# Side-chain replacements in a minibinder against CheX

The target is the chemotaxis protein CheX from Bacillaceae.

Target sequence: MLDSIKQIVPIPYEDVSVPIVQKELSLEYGVLVGVTGSVKGKILYKADADVFGSIGELMFGMALEGEMLKSFSGELGNMLSGGLCTNIFSKGVTIDITAPTIMEGNSTLSGFREAIEVEVTFQNGKKLAVGLMID

Starting binder sequence: DEYYNYNTFLKYAGEVFEKNGKKYALMIMLLQLRDKKGNPVYQVSIHLFELLPDGTAVLLLDEARILPGVKTVKAAKKAMDRIGEEVIDAL

In silico complex, binder last:
């Protein structure tokens, strides 16, 4: 996961939290990507919308808000998850991903057995949390 | 479909421009997918918006276009550039 973030996100990260096991995940903005195949679950990329906006502005050289921000956020989730799938596929486990879902507004995800959440802090002080949920 | 959804990100380009009195934003990306046999397949992802004077963006095009017959990254990058020009020219 960190290798995908390092390769794709143009902001250097400063710190990575220890993995935290959780039974529910709460967010105000994020991208949800389904995982299918030998393992079934979901990956959640959660951050303030301006974190996604900052990444997109660095990549595309334009301000991203509203529908443009949502379009970019979905593609970023897809790209980050693609790196994970590629790494797992090379280890002989076949998985695939679903189309990303943009989540906004106060949302709580539950109904999974466990989630592992890791928070990445970038050098500009912005934070991205990645949750891996297993069914 | 014939392809895994997971991908390798290769290149992106973005442009804000005006044509015929209207303002647009184009975001275009080149991705490498795999077919079910594991062979590389290239895809261009296109997001085109009209930017209204009040600052809102209206989605005009959201397309994922497979590049059939393209076999190299170099050819895929050329096709991405050509597709970008085609989208702008069609406005």
């Amino acid at each position: 996961m960190l290798d995908s973030i390092k390769q794709i996100v143009p902001i250097p990260y400063e710190d990575v939290s220890v993995p935290i096991v959780q039974k529910e995940l709460s967010l105000e903005y994020g991208v949800l990507v389904g995982v299918t195949g030998s393992v079934k679950g979901k990956i959640l990329y959660k951050a303030d919308a301006d974190v996604f906006g900052s990444i997109g502005e660095l990549m595309f050289g334009m301000a991203l808000e509203g529908e443009m921000l949502k379009s970019f956020s979905g593609e970023l989730g897809n790209m980050l998850s693609g790196g994970l799938c590629t790494n797992i596929f090379s280890k002989g486990v076949t998985i695939d991903i679903t189309a990303p879902t943009i989540m906004e507004g106060n949302s709580t995800l539950s109904g999974f057995r466990e989630a592992i959440e890791v928070e990445v802090t970038f050098q500009n002080g912005k934070k991205l949390a990645v949750g891996l949920m297993i069914d | 479909d014939e392809y895994y959804n997971y991908n390798t990100f290769l290149k992106y380009a973005g442009e804000v421009f005006e044509k015929n009195g209207k303002k647009y934003a184009l975001m275009i990306m080149l991705l490498q997918l795999r077919d079910k046999k594991g062979n590389p397949v290239y895809q261009v992802s296109i997001h085109l918006f009209e930017l209204l004077p009040d600052g809102t963006a209206v989605l005009l095009l959201d397309e994922a276009r497979i590049l059939p017959g393209v076999k190299t990254v170099k050819a895929a990058k050329k096709a991405m550039d050509r597709i970008g020009e085609e989208v702008i020219d069609a406005l």

Every structure and binding outcome below is a computational prediction, not a measurement.

## The central strands and the N-terminal loop

The first candidate carries L31Y on the binder's second strand, where leucine rests against target M79. Relative to the starting design, it strengthens the predicted association and becomes the baseline, the design on which further replacements are made. Tyrosine still touches M79, but also lies against target E75 and hydrogen-bonds to it. The likely advantage is that one side chain now serves both a nonpolar and an acidic neighbor.

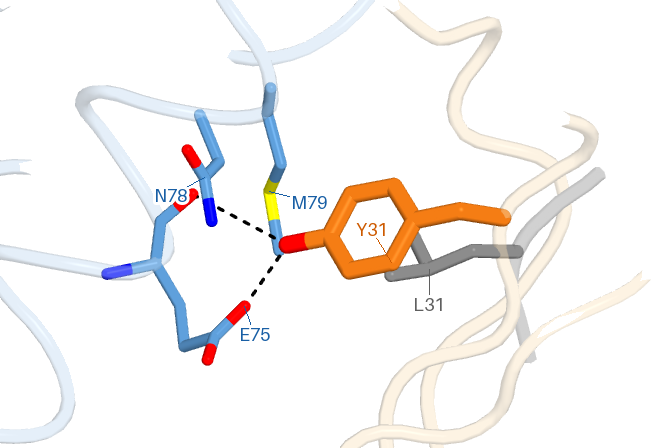
L31Y beside target E75, N78 and M79, with the old side chain in gray, the new one in orange and target residues in blue. Dashes in these pictures mark polar contacts in a single prediction; the text goes by what most predictions agree on, which may be fewer bonds.

The next candidate combines Y6N and H47Y. In the binder's loop, Y6 touches target C85 and makes a backbone hydrogen bond to D96, while H47 on the third strand meets target S71 and bonds to E75. If both replacements are introduced, binding is expected to weaken sharply, so neither is kept. Y47 makes the same kinds of contact as histidine, but N6 only grazes target G82, T86 and I95. A loosened loop is the plausible cause, though the two effects cannot be separated.

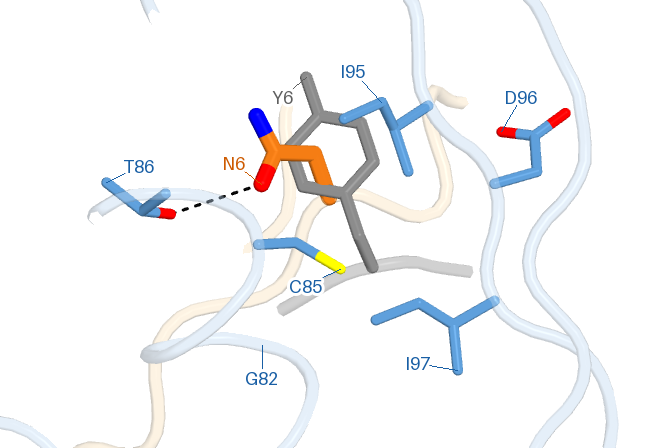
Y6N near target G82, C85, T86, I95 and D96.

Y6H changes the same loop tyrosine, this time with M29F on the second strand, where methionine touches target F60, E75 and M79. The pair's computed effect on binding is favorable, and both join the baseline. H6 retains the contacts with target C85 and D96 and adds F89, while F29 keeps methionine's partners and reaches target F72. Each ring finds a new aromatic neighbor, so either or both could account for the gain.

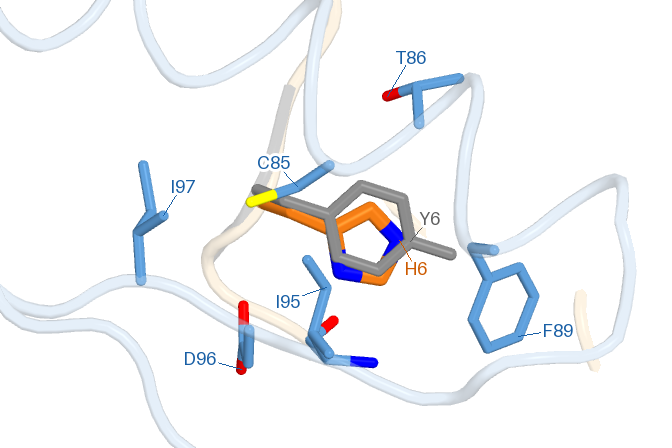
Y6H near target C85, F89 and D96.

Y4R replaces a loop tyrosine lying against target F89 and D96. In comparison to the baseline, this candidate shows a loss of predicted affinity, and Y4 stays. Arginine remains beside D96 without forming a salt bridge and leaves F89, while binder N5 loses its packing against target I97. A nearby opposite charge apparently does not make up for the tyrosine.

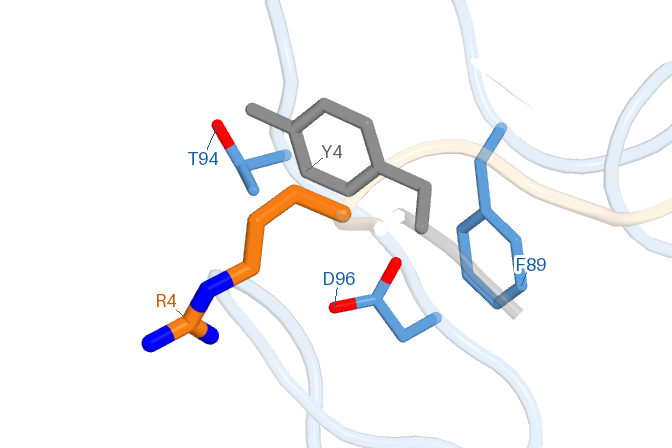
Y4R with target F89, T94 and D96.

## Along the target helix from M68 to M79

A57P sits on the binder's fourth strand, where alanine touches target M68. It probably makes no difference to binding, going by the prediction, and is not adopted. Proline still meets M68, and binder M27 gains a contact there as binder Y4 loses target F89. These small shifts may simply cancel.

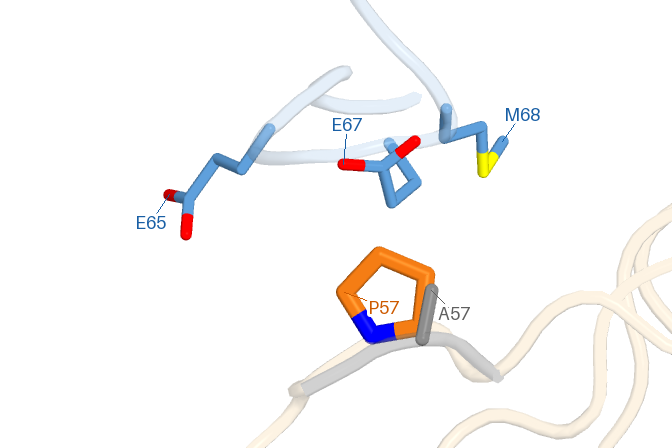
A57P with target E65, E67 and M68.

Y31R removes a tyrosine that now hydrogen-bonds to the side chain and backbone of target E75 and leans on N78 and M79. Predicted affinity comes out about level, so Y31 remains. Arginine forms a salt bridge with E75 and the binder's loop gains contacts with target N78, G82 and T86, although binder F29 loses target F72. Charge pairing and the loop contacts may together offset the missing ring.

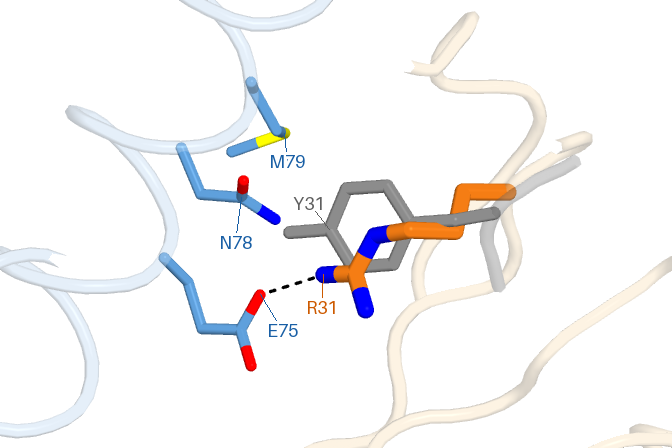
Y31R with target E75, N78 and M79.

N5S and F29Y come together. Binder N5 makes a backbone hydrogen bond to target D96 and touches I97, and binder F29 sits among target F60, F72, E75 and M79. Relative to the baseline, the pair weakens the modelled association and is dropped. S5 keeps the backbone bond but loses I97, and binder Y4 comes off target F89 and D96. Y29 has the same neighbors as before, with no hydrogen bond to the target. The cost could lie in a looser loop, an unsatisfied hydroxyl, or both.

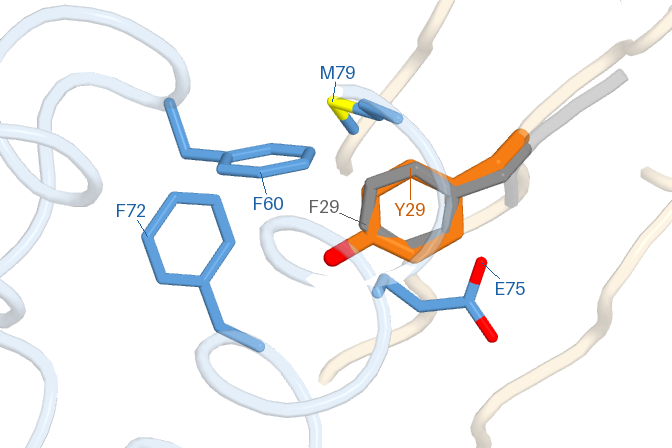
F29Y among target F60, F72, E75 and M79.

## The M59 edge and the polar patch around target E75

Y12A removes a first-strand tyrosine that lies against target M59 and F60 and hydrogen-bonds to the M59 backbone. With this replacement, binding is predicted to improve, and A12 enters the baseline. Alanine touches only F60, but in the loop binder H6 gains target T86, and binder N7 settles against target G82 with a bond between their backbones. Removing bulk may let the binder seat better overall, which would outweigh the contacts lost locally.

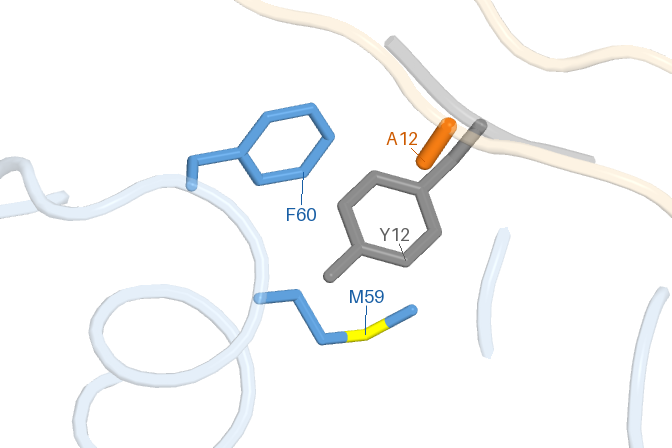
Y12A beside target M59 and F60.

H47M replaces the third-strand histidine, which in this baseline hydrogen-bonds to target S71 and E75. The predicted effect is unfavorable, and H47 is retained. Methionine touches both residues but bonds to neither, and binder Y31 loses its bond to the E75 backbone. Filling the space seems insufficient where the target presents a hydroxyl and a carboxylate.

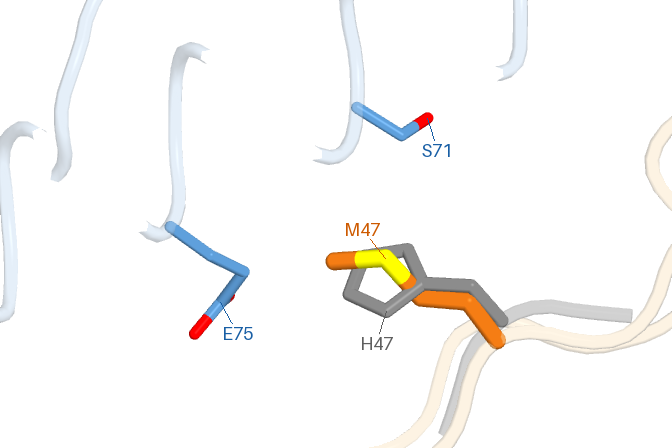
H47M beside target S71 and E75.

Y31N shortens the binder residue that bonds to target E75 and N78 and covers M79. Compared with the baseline, the candidate shows a large loss of computed affinity and is set aside. Asparagine hardly reaches E75 or M79, and binder Y4 parts from target F89 and D96. The amide can form hydrogen bonds, but is probably too short to deliver them from this strand.

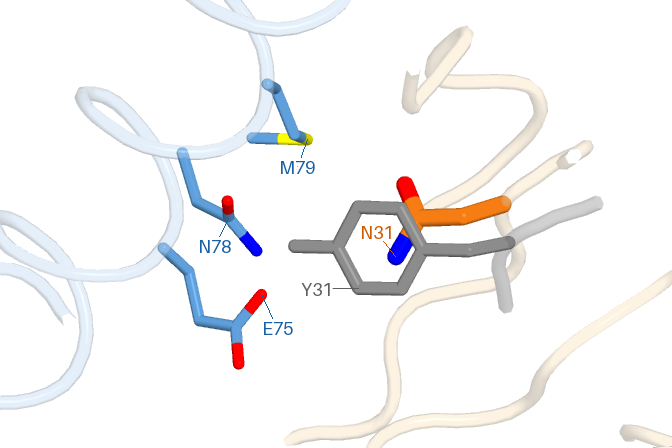
Y31N facing target E75, N78 and M79.

S45Y changes a third-strand serine that hydrogen-bonds to target E75. On the prediction, it probably impairs binding severely, so serine stays. Tyrosine lies against E75 without the bond, and binder N7 loses its links to target N78 and G82. The ring likely carries its hydroxyl past the carboxylate and crowds a spot suited to a small residue.

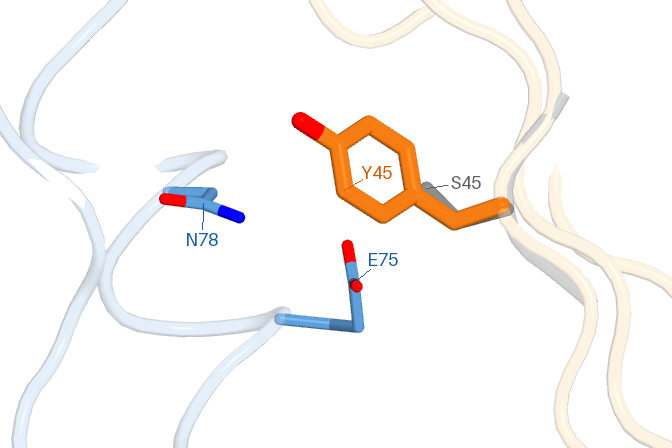
S45Y beside target E75 and N78.

## The loop rim and the nonpolar patch around target F60

Y4F takes only the hydroxyl off the loop tyrosine that touches target F89 and D96. Predicted affinity goes down, and the baseline stands. Phenylalanine keeps D96 but not F89, while binder H6 loses target T86 and F89. The hydroxyl has no modelled hydrogen bond to the target, so the contacts do not explain why it matters. Taken with Y4R, the result suggests that tyrosine itself helps position the loop.

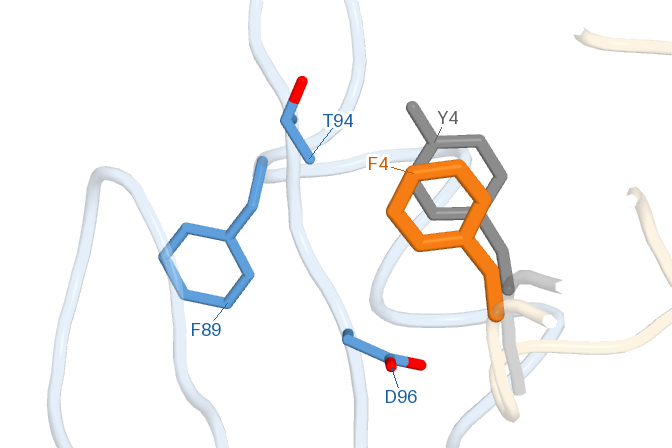
Y4F near target F89, T94 and D96.

F29L and F49M exchange two binder rings for aliphatic side chains. F29 touches target F60, F72, E75 and M79, and F49 on the third strand touches target E67, M68 and S71. Against the baseline, the pair weakens the predicted association and is not carried forward. L29 loses F72, M49 loses S71, and binder H47 no longer bonds to S71. The broad rings probably fill this surface better, but neither replacement can be blamed alone.

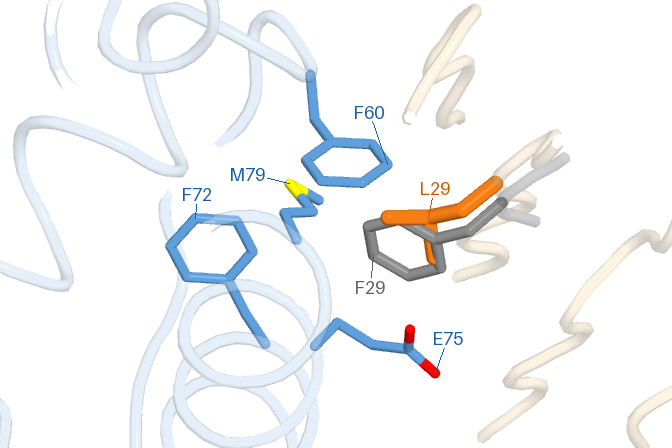
F29L among target F60, F72, E75 and M79.

G14L adds a side chain on the first strand, where glycine only brushes target F60 and M62. If it is introduced, binding is expected to stay about the same, and G14 is left in place. Leucine meets target F60, M62 and M68, but binder H6 loses its bond to target T86 and binder N7 leaves target G82. The extra nonpolar packing seems to be paid for in the loop.

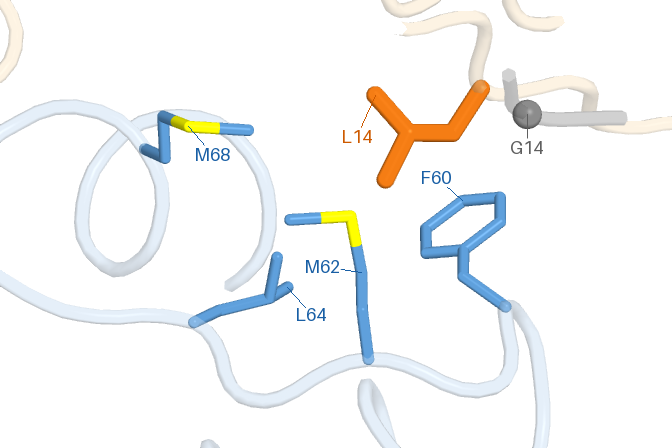
G14L among target F60, M62, L64 and M68.

## Around target N78, M79 and G82

F9P replaces a first-strand phenylalanine that rests on target M59 and M79. Its computed effect is strongly unfavorable, and it is rejected. Proline touches target I8 and M79 but not M59, and the binder's loop loses hydrogen bonds to target I97 and T86. Besides removing the aromatic ring, proline restricts the backbone and lacks an amide hydrogen, which may distort the strand next to the loop.

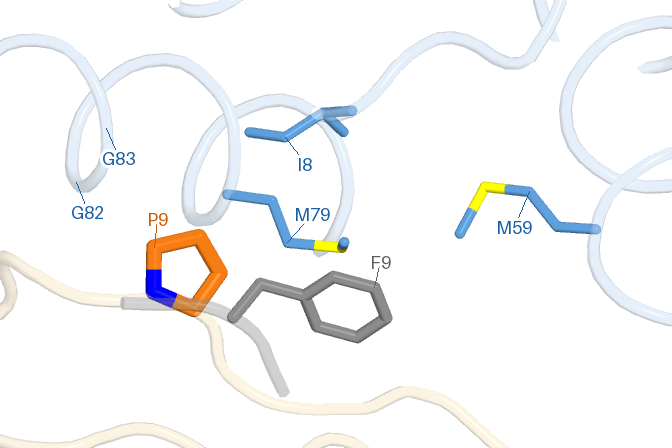
F9P near target I8, M59 and M79.

N7L alters a loop asparagine that hydrogen-bonds to the backbone of target N78 and uses its own backbone to bond with target G82, G83 and T86. Next to the baseline, this candidate shows lower predicted affinity, so N7 stays. Leucine touches target N78 and I97 but makes none of those bonds, and binder Y4 and H6 also lose contacts. The asparagine side chain probably holds the loop where its backbone can meet the helix.

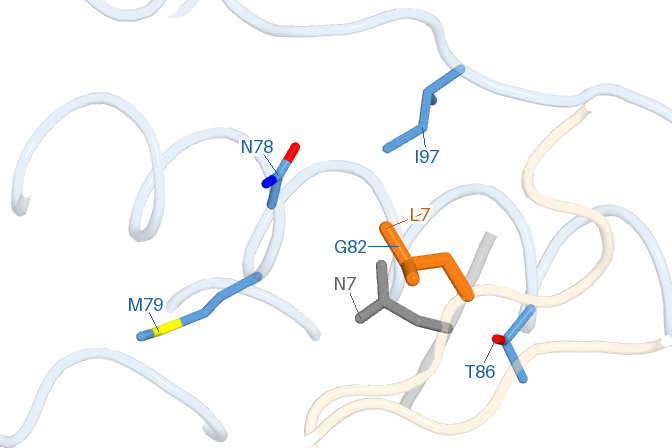
N7L near target N78, G82, T86 and I97.

Another candidate pairs N7L with Y31T, replacing both that asparagine and the tyrosine that engages target E75, N78 and M79. The prediction is that this probably does great harm to binding, and the pair is discarded. The binder cannot be placed reliably on the target, so no new contacts can be described. Losing two neighboring polar anchors is a reasonable guess at the cause.

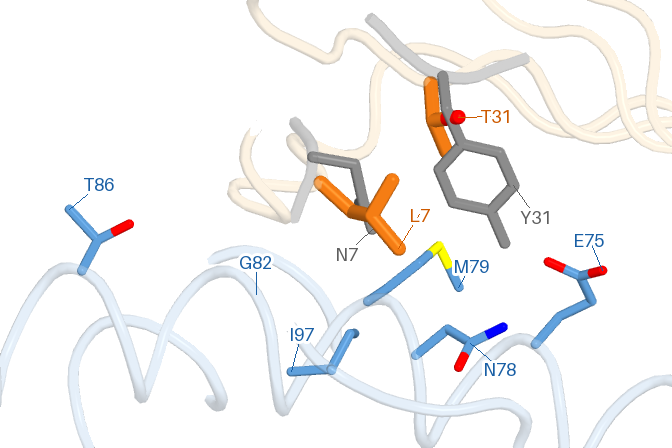
N7L and Y31T with target E75, N78, M79, G82 and T86.

Y31Q puts glutamine in place of the same tyrosine at target E75, N78 and M79. Computed affinity falls steeply, and Y31 is kept. Glutamine does hydrogen-bond to E75, but loses that residue's backbone along with N78 and M79, and the binder's loop sheds contacts too. A neutral bond to the carboxylate appears to substitute for neither tyrosine's broad contact nor arginine's reach and charge.

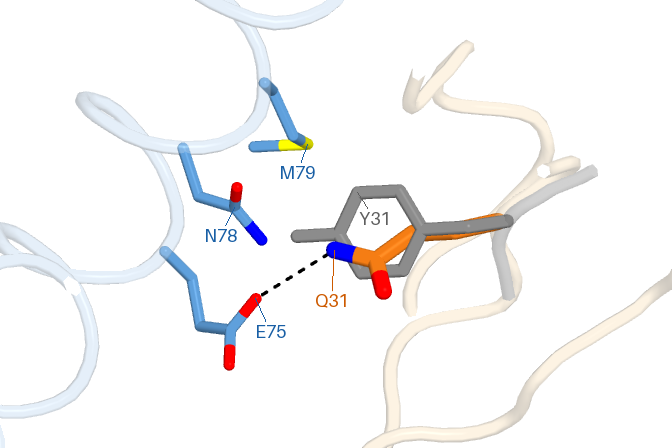
Y31Q facing target E75, N78 and M79.

F9V puts a small branched residue where the binder's phenylalanine spans target M59 and M79. Relative to the baseline, it greatly weakens the predicted association and is not taken up. Valine touches only M79, and the binder's loop loses hydrogen bonds to target N78, G82 and T86. Since valine suits strands well, the missing ring is the simplest explanation for both this result and F9P.

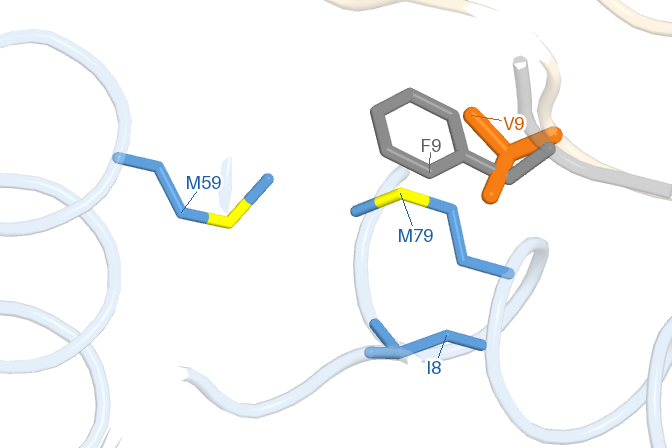
F9V near target I8, M59 and M79.

## The interface as a whole

The best design carries Y6H, Y12A, M29F and L31Y. It is predicted to bind far better than the starting design, and its interface is modelled with confidence.

Final binder sequence: DEYYNHNTFLKAAGEVFEKNGKKYALMIFLYQLRDKKGNPVYQVSIHLFELLPDGTAVLLLDEARILPGVKTVKAAKKAMDRIGEEVIDAL

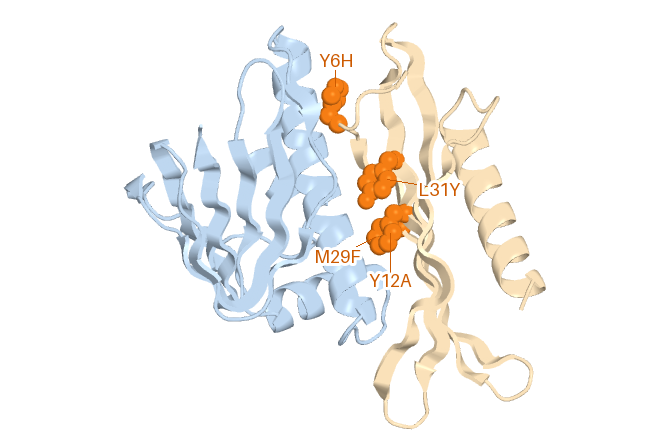
The whole final complex, with the target in pale blue, the binder in pale orange and the side chains that differ from the start as orange spheres.

The predictions favor broad nonpolar side chains over the target's methionine- and phenylalanine-rich helices. Binder F9 covers target M59 and M79, binder F29 reaches target F60 and F72, and binder M27 and F49 meet target M68. The case for a ring is clearest at position 9, since positions 29 and 49 change only in paired replacements. More bulk is not always rewarded: alanine is preferred to tyrosine at 12, and leucine at 14 brings no net gain.

Around target E75, they favor hydrogen-bonding groups of suitable length: a small serine at binder position 45, histidine at 47 and tyrosine at 31, where arginine does about as well. The choices to avoid are asparagine or glutamine at 31, a bulky ring at 45 and a nonpolar side chain such as methionine at 47.

In the binder's loop, they favor Y4, N5, H6 and N7, which lie along the target helix from N78 to F89 and the strand at D96 and I97. Many replacements that lower predicted affinity also disturb this loop, even from positions on the strands, so any added contact is best weighed against what it costs there.